A nanobody against a phospholipase A2 from Anatidae

The starting design was a nanobody that sat against two helices of its target, a phospholipase A2 from the duck and goose family, using both its CDR loops and its framework. The structures and binding outcomes described here are all computational predictions, and none has been measured.

Target sequence: MNSLLVLALLPADFPPGSSLAGGNLWDLQKMLTKVTGRNAILYYSFYGCYCGLGGRGRPKDATDRCCQLHDTCYDGLLRHGCDAKKQRYRYSWHGGSPTCHRDSWCAQLSCECDRSLGLCLRSSRRSYSKRYRLYPRYRCR

Starting nanobody: QVQLQESGGGLVQPGGSLRLSCAASGSISDDELMGWYRQPPGKQREWVATIIGEGVKFYADSVKGRFAISRDNAKNTVYLQMNDLKPEDTAVYYCNARTRKTKSWGQGTQVTVSS

Predicted starting complex, target first:
């Protein structure tokens, strides 16, 4: 029941080719949900050692590595004065994936970080493991 | 202030390869964003690739799988290896470096992909 409700709500917000906003956690969650076909809050908010808040240790699997790379992406931008968590950007939905609009360097690269995460999570769906969905961080050494 | 000079452009047949180089006159730290942009004839400059440090690399969709960005800190040089070149890759290619408050552009190198 909850999966059908989530699916019914998602397609109505993303017409093909429309300009969409990004650059906050709500917009990232919506992008990830559309790209992966899964409720991103339920599947990825506490996954493994890197999906969600911060991280340390060896990533648990391919999904966790996607999140590790995204953390690295944001950290790299932040060191150069681009706070991707606060940077607004625009993108369009084209061919089953987001397409980032040309914009300031910070907006464009912030969008590419988020797009890369969504595509990485989608390509890693086959190895997703429910046992890592609520992974206790103290096991990340 | 960093000054950038591109080299390695030229005329190449479709399917061919070129390696662009971007030499920096000052020290390039691991924290600088280095990248490549290109301006096709009659079009606006567009992003091609970015490298942060030695390991974080991003590519435009149009070049993924064909282009590879890298850097050699000992030589203060960033490279763009371009394989399987297509006529639509014809453009002036610009190297770019960014820090928190500064940005530097090279003067560009012409790449022409034609029979």
């Amino acid at each position: 029941m909850n999966s059908l409700l989530v699916l019914a709500l998602l397609p109505a917000d993303f017409p093909p080719g429309s300009s969409l906003a990004g650059g906050n956690l709500w917009d990232l969650q919506k992008m990830l949900t559309k790209v992966t076909g899964r409720n991103a809050i339920l599947y990825y908010s506490f996954y493994g050692c890197y999906c969600g808040l911060g991280g340390r240790g060896r990533p648990k699997d391919a999904t966790d590595r996607c999140c590790q790379l995204h953390d690295t992406c944001y950290d790299g931008l932040l060191r150069h004065g681009c706070d991707a968590k606060k940077q607004r950007y625009r993108y369009s939905w084209h061919g089953g994936s987001p397409t980032c609009h040309r914009d300031s360097w910070c907006a464009q690269l912030s969008c590419e970080c988020d797009r890369s995460l969504g595509l990485c999570l989608r390509s890693s769906r086959r190895s997703y493991s429910k046992r890592y969905r609520l992974y206790p961080r103290y096991r990340c050494r | 202030q960093v000054q950038l000079q591109e080299s390695g452009g030229g005329l190449v047949q479709p399917g061919g390869s070129l390696r662009l180089s971007c030499a920096a006159s000052g020290s390039i730290s691991d924290d600088e964003l280095m990248g490549w942009y290109r301006q096709p004839p009659g079009k606006q400059r567009e992003w091609v690739a970015t490298i942060i440090g030695e390991g974080v690399k991003f590519y435009a969709d149009s070049v993924k799988g064909r282009f590879a960005i890298s850097r050699d800190n000992a030589k203060n040089t960033v490279y763009l290896q371009m394989n399987d070149l297509k006529p639509e890759d014809t453009a002036v290619y610009y190297c770019n470096a960014r820090t928190r408050k500064t940005k530097s552009w090279g003067q560009g190198t012409q790449v022409t992909v034609s029979s």

Residues are numbered sequentially along each chain, not by an antibody scheme. In the nanobody's CDR1, D31 formed a salt bridge with target R79, and L33 lay against H80 and W105. From CDR2, T50 met target L109, I52 met G76, and F58 covered C73 and C113. From CDR3, R98 rested on target W105, and R100 reached R79, H80 and G81. In the framework, W47 lay across target Q108, L109 and E112, Q44 hydrogen-bonded to R102, and D61 paired with R115, with the binder's K64 close by. Each trial was built on and compared with the best design so far, called the reference.

Trial 1 combined L33F with R100E. The leucine had touched target H80 and W105, and the arginine had hydrogen-bonded to the backbone of R79. Predicted binding was weaker, and the variant had no reliable placement. The phenyl ring may have been too bulky, or the arginine's contacts may have been missed.

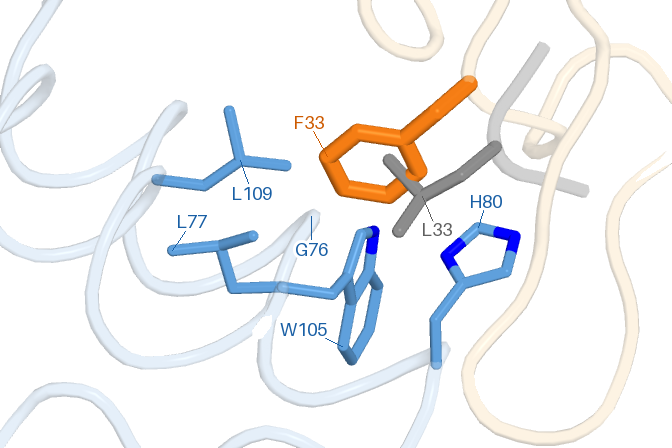
L33F near target L77, H80 and W105, with the old side chain in gray, the new one in orange and target residues in blue. Throughout, dashed lines are the polar contacts of just the one model drawn; the discussion ignores those that don't recur across predictions.

Trial 2 made G55R and F58L in CDR2 and R98H in CDR3. G55 had no consistent partner, F58 covered target C73 and C113, and R98 lay on W105. The modelled interaction became much stronger, and this became the reference. H98 kept the W105 packing and added a hydrogen bond to it, plus a backbone hydrogen bond with H80. L58 met C73 and E112, R55 grazed Q68 and L69, and the binder's I52 now touched C73. The compact histidine, able both to pack and to hydrogen-bond, is a plausible contributor, but the three changes were not separated.

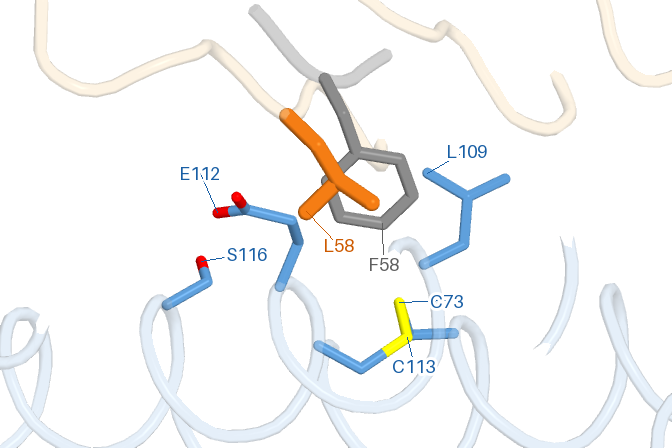
F58L beside target C73, L109, E112 and C113.

Trial 3 paired L58Y with R100S. L58 sat against target C73 and E112, while R100 now only brushed R79 and H80. The predicted effect was strongly negative, with no dependable docking. Phenylalanine had fitted at 58 in the starting design, so if tyrosine was responsible, its hydroxyl may have mattered as much as its ring.

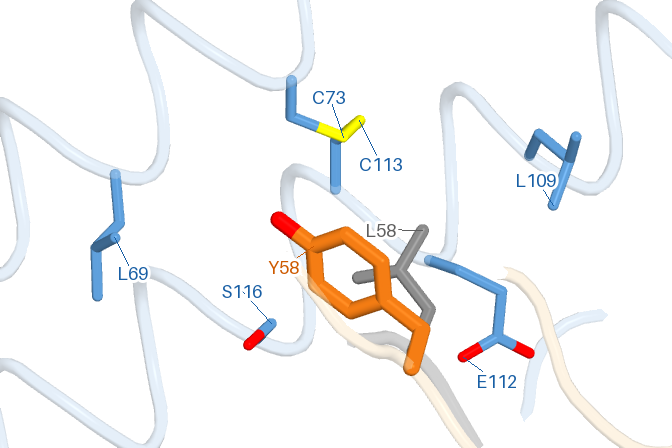
L58Y among target L69, C73, E112 and C113.

In trial 4, D31R and L33W replaced the salt-bridge partner of target R79 and the leucine against H80 and W105. Predicted binding was far weaker, and the complex could not be modelled with confidence. Arginine at 31 would turn an attraction into a repulsion, and tryptophan might crowd the space between the helices.

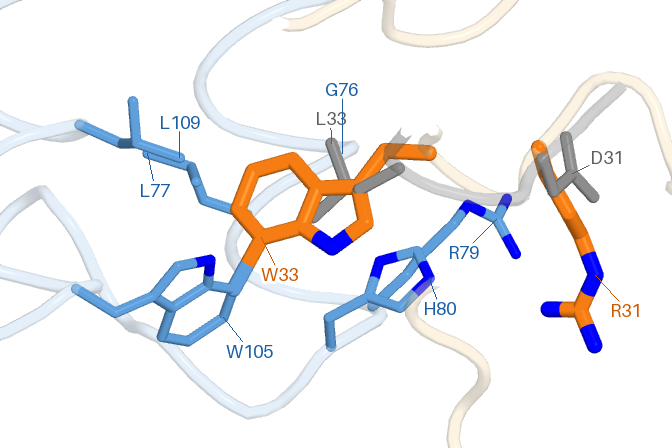
L33W and D31R near target R79, H80 and W105.

Trial 5 introduced H98V and R100D. H98 had bonded to target H80 and W105, and R100 lay lightly against R79 and H80. The modelled interaction weakened. V98 still touched W105 but made neither hydrogen bond, and D100 found no lasting partner, even with the positive R79 nearby. The binder's D31 and K103 gained packing on R79 and W105 respectively, which apparently did not compensate.

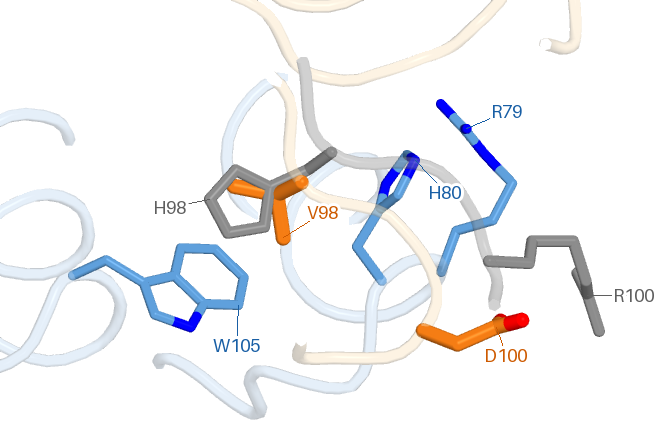
H98V and R100D with target R79, H80 and W105.

Trial 6 changed I52, which touched target C73, and H98, the partner of H80 and W105, through I52M and H98E. Predicted binding fell sharply, leaving no trustworthy pose. Glutamate would put a charge against the tryptophan ring, and flexible methionine might fit the helix less snugly than isoleucine.

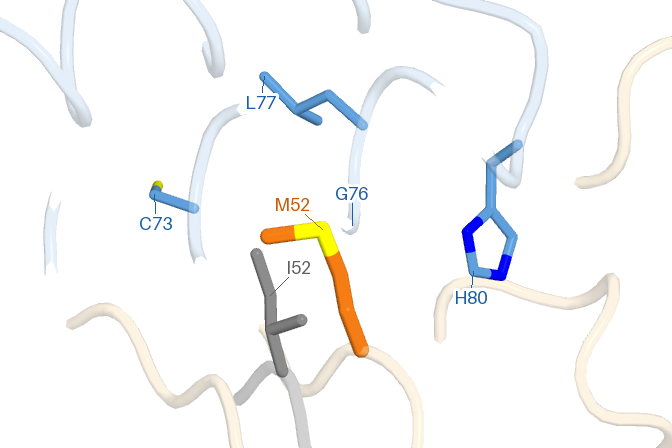
I52M beside target C73, G76 and L77.

Trial 7 brought together D31R, L33F and L58S, at positions that had contacted target R79, H80 and W105, and C73 and E112, respectively. The modelled interaction was much weaker, and no convincing arrangement emerged. Charge repulsion at 31, crowding at 33 and lost nonpolar surface at 58 could each have contributed.

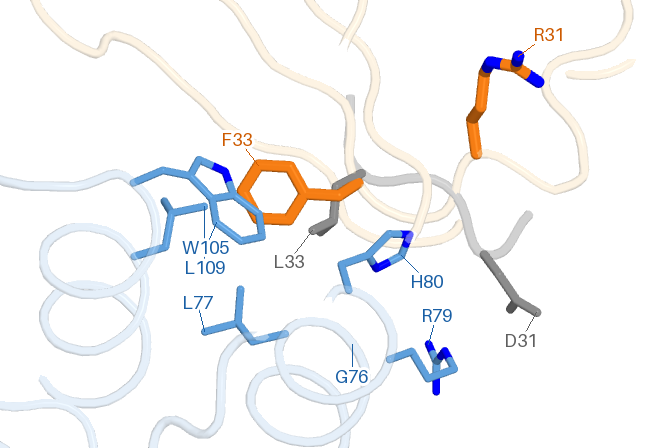
L33F and D31R near target R79, H80 and W105, with the variant laid onto the earlier design's pose.

Trial 8 stayed within CDR1, with D30S and L33I. D30 had no regular contact, and L33 touched target H80 and W105. The predicted effect was positive, and both changes were carried forward. I33 held those contacts and also reached L77, as did the binder's I52, while S30 stayed clear of the target. Branching closer to the backbone probably suited this nonpolar patch, although removing the charge at 30 may also have helped.

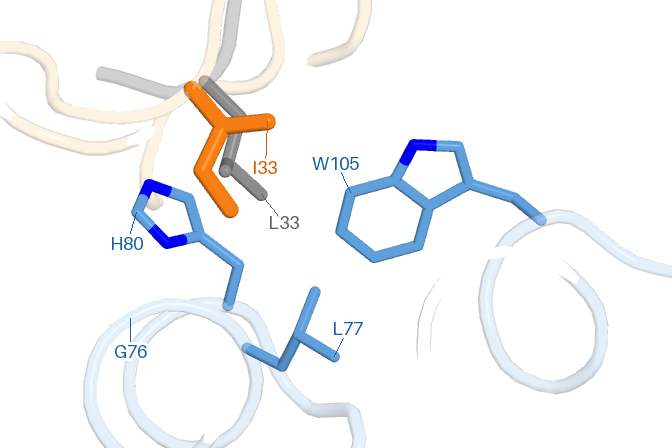
L33I among target G76, L77, H80 and W105.

Trial 9 made I52R and L58N in CDR2, where I52 lay on target C73 and L77, and L58 on C73 and E112. Predicted binding was much weaker, without a credible docked position. Both replacements were polar, which likely suited the surface around the cysteine poorly.

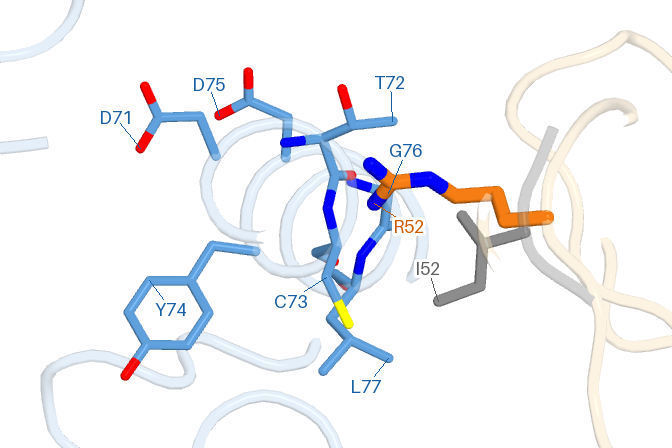
I52R beside target T72, C73, G76 and L77, with the variant laid onto the earlier design's pose.

Trial 10 combined I33S with T50L. I33 spanned target L77, H80 and W105, and T50 rested on L109. The modelled interaction weakened greatly. S33 retained only H80, and L50, though larger than threonine, hardly met L109. The binder's I52 slipped from L77 to G76, and its D61 lost a hydrogen bond to target T99. Serine was probably too small for the patch, and leucine may have nudged the surfaces out of register.

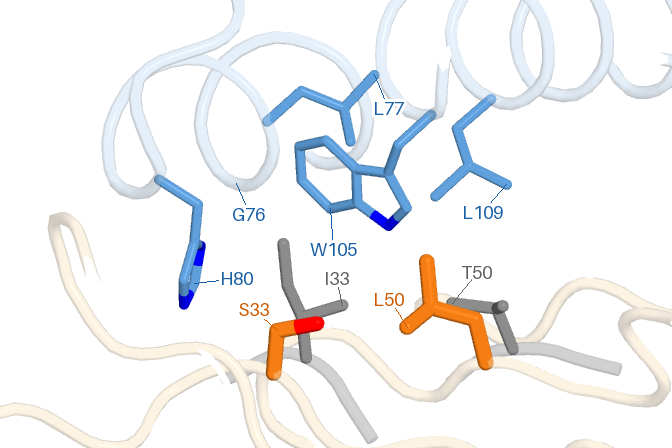
I33S and T50L near target L77, H80, W105 and L109.

In trial 11, I33N again replaced the residue against target L77, H80 and W105, while T99Y altered a CDR3 residue that skimmed H80. The predicted effect was strongly negative. N33 kept only W105, and Y99 added nothing. The backbone hydrogen bond with H80 was lost at binder H98 and appeared at R100. Asparagine is near isoleucine in size, suggesting that position 33 needed nonpolar character as well as volume.

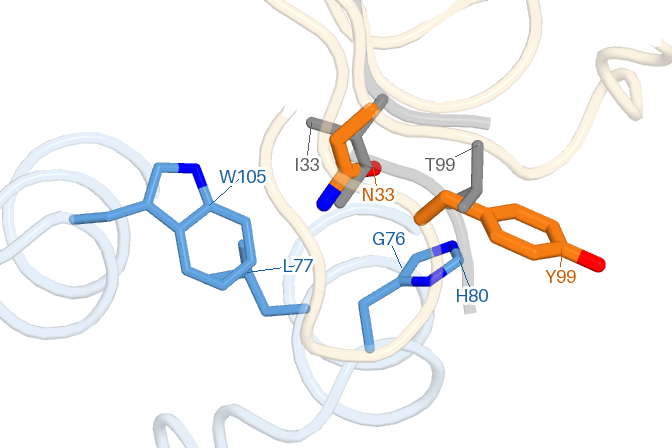
I33N with target L77, H80 and W105.

Trial 12 made E32D in CDR1 and K103A just past CDR3. E32 only grazed target H80, and K103 had no persistent contact. Predicted binding grew stronger, and this variant became the reference. D32 still just grazed H80 and A103 stayed away from the target, so the contacts do not explain the gain.

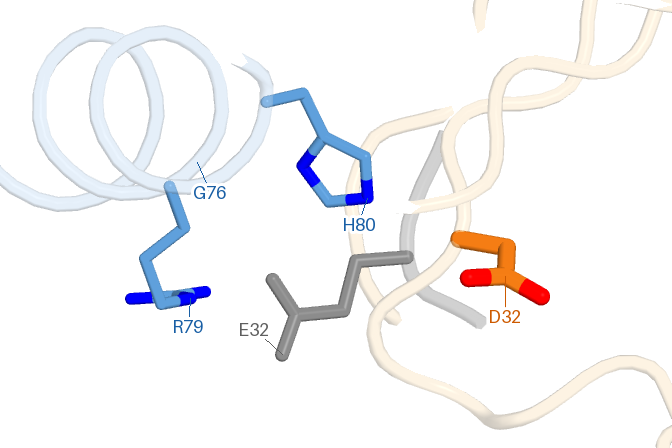
E32D near target R79 and H80.

Trial 13 paired R55T with H98I. R55 brushed target Q68, L69 and T72, and H98 bonded to H80 and W105. The modelled interaction was weaker. T55 still brushed L69 and T72, and I98 lay against H80 and W105 without the hydrogen bonds. The binder's D31 also lost its backbone bond with H80, I52 left C73, and V56 left L69. As with valine, packing alone seemed not to replace histidine, though the change at 55 may have shared the blame.

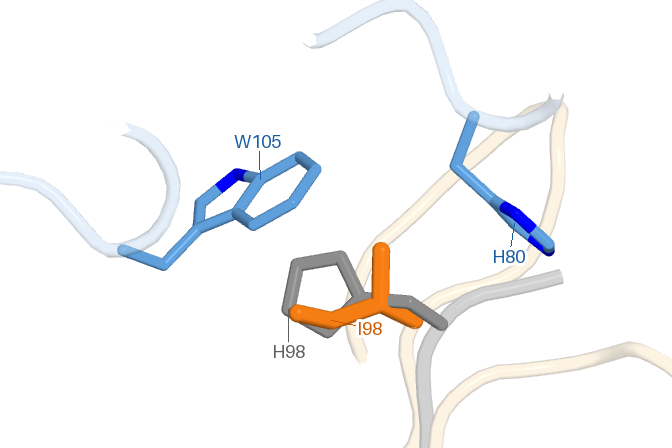
H98I against target H80 and W105.

Trial 14 made D31E, D32R and R55K. D31 bonded to target R79 and H80, D32 skimmed H80, and R55 skimmed Q68, L69 and T72. The predicted effect was negative. E31 preserved the salt bridge and backbone bond, R32 remained marginal, and K55 brushed only L69, but binder H98 lost its backbone bond with H80. The longer CDR1 side chains, or a new positive charge near R79, may have unsettled this region.

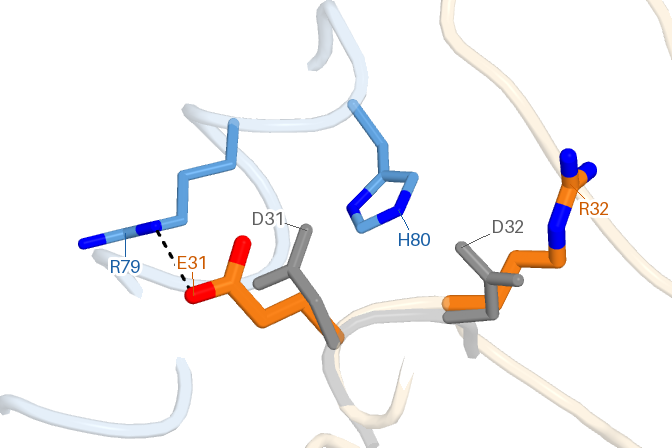
D31E and D32R beside target R79 and H80.

Trial 15 combined R55Q, at the lightly touching CDR2 position, with R100W. In this reference, R100 leaned on target R79 despite their like charges. Predicted binding weakened. W100 kept that packing, removed the repulsion and gained a backbone hydrogen bond with H80, but Q55 grazed only L69 and the binder's W47 lost target Q108. The local gains may have been offset elsewhere, though the contacts give no clear answer.

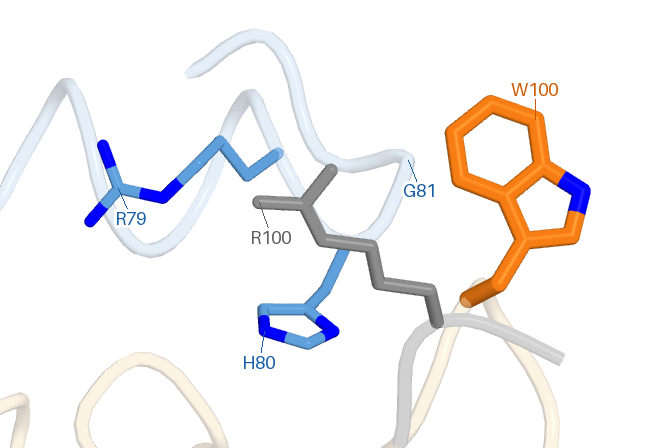
R100W near target R79, H80 and G81.

Trial 16 introduced I33K and V56Y. I33 filled the patch at target L77, H80 and W105, and V56 in CDR2 sat on L69, T72 and C73. The modelled interaction became far weaker, and the nanobody's position was uncertain. Lysine would bring a charge into a largely nonpolar site, and tyrosine may have been too large for the valine's place.

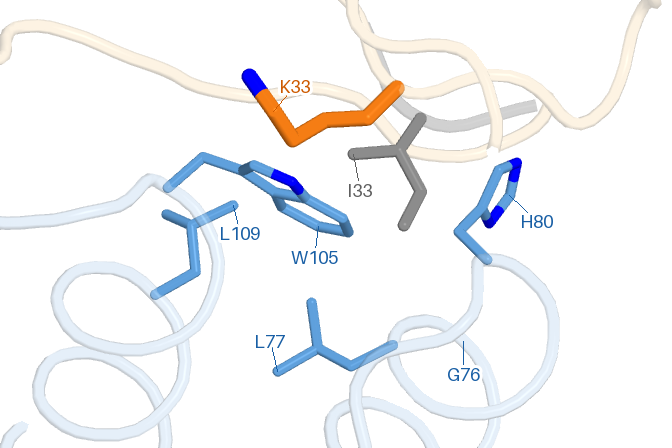
I33K among target L77, H80 and W105.

Trial 17 made I33R, R55A and R100N, altering the contact with target L77, H80 and W105, the light touch on Q68, L69 and T72, and the packing against R79. Predicted binding dropped steeply, again without a reliable pose. A long, charged residue at 33 was the likeliest cause, although both arginines were lost at the same time.

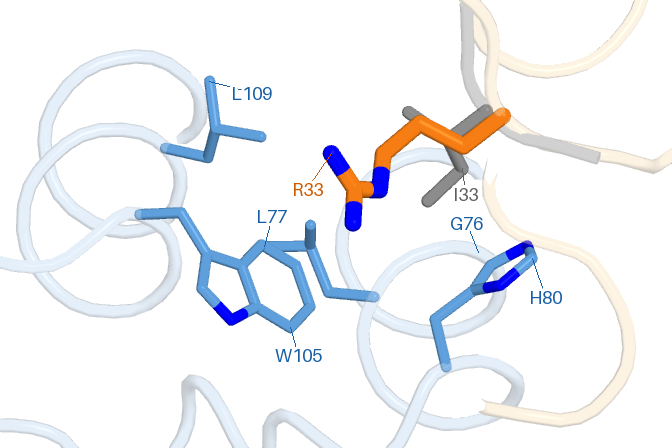
I33R near target L77, H80, W105 and L109.

Trial 18 combined R55W, L58Q and R100D. R55 lay lightly along target Q68, L69 and T72, L58 touched C73, E112 and C113, and R100 rested on R79. The predicted effect was strongly negative. Q58 kept E112 but lost both cysteines, W55 and D100 made only glancing contacts, and the binder's V56 came away from L69. Losing nonpolar cover over the cysteines probably contributed.

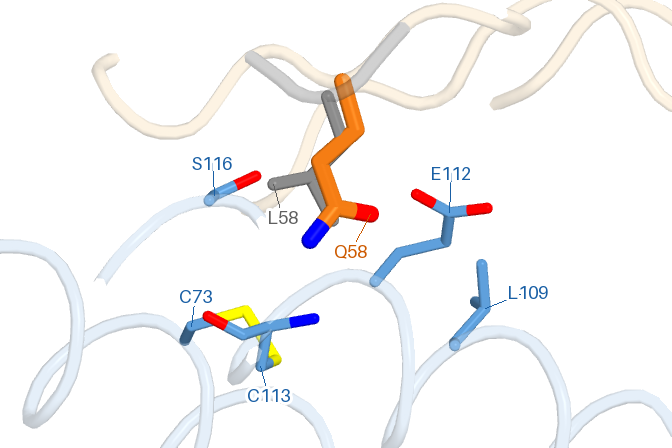
L58Q beside target C73, E112 and C113.

The best design overall came from trial 12 and carried D30S, E32D, L33I, G55R, F58L, R98H and K103A. Its interface was modelled with confidence, and its predicted binding was far stronger than that of the starting design.

Final nanobody: QVQLQESGGGLVQPGGSLRLSCAASGSISSDDIMGWYRQPPGKQREWVATIIGERVKLYADSVKGRFAISRDNAKNTVYLQMNDLKPEDTAVYYCNAHTRKTASWGQGTQVTVSS

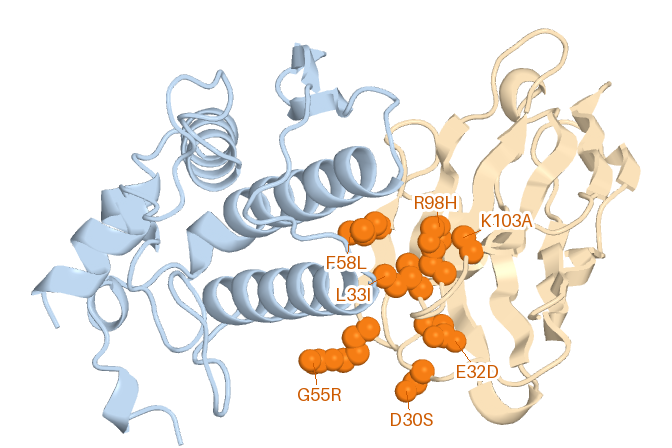
The whole final complex, with the target in pale blue, the binder in pale orange and side chains that differ from the start as orange spheres.

Against this target, the predictions favor medium-sized aliphatic side chains over the two helices: the binder's I33 on L77, H80 and W105, I52 on C73 and L77, V56 on L69, T72 and C73, and L58 on C73, E112 and C113. They favor histidine at 98, which both packs and hydrogen-bonds, and aspartate at 31 facing target R79. The binder's W47 and T50 on target L109, Q44 and R45 on R102, and Y59 and D61 on R115 complete the interface, though only T50 among them was varied. Arginines at 55 and 100 seem worth keeping, since every variant replacing either had weaker predicted binding, even if the contacts hardly show why. The predictions disfavor polar, charged or bulky aromatic residues at the aliphatic positions, purely aliphatic or acidic residues at 98, and positive charge at 31. Every trial carried several changes, so these preferences remain inferences from the overall pattern.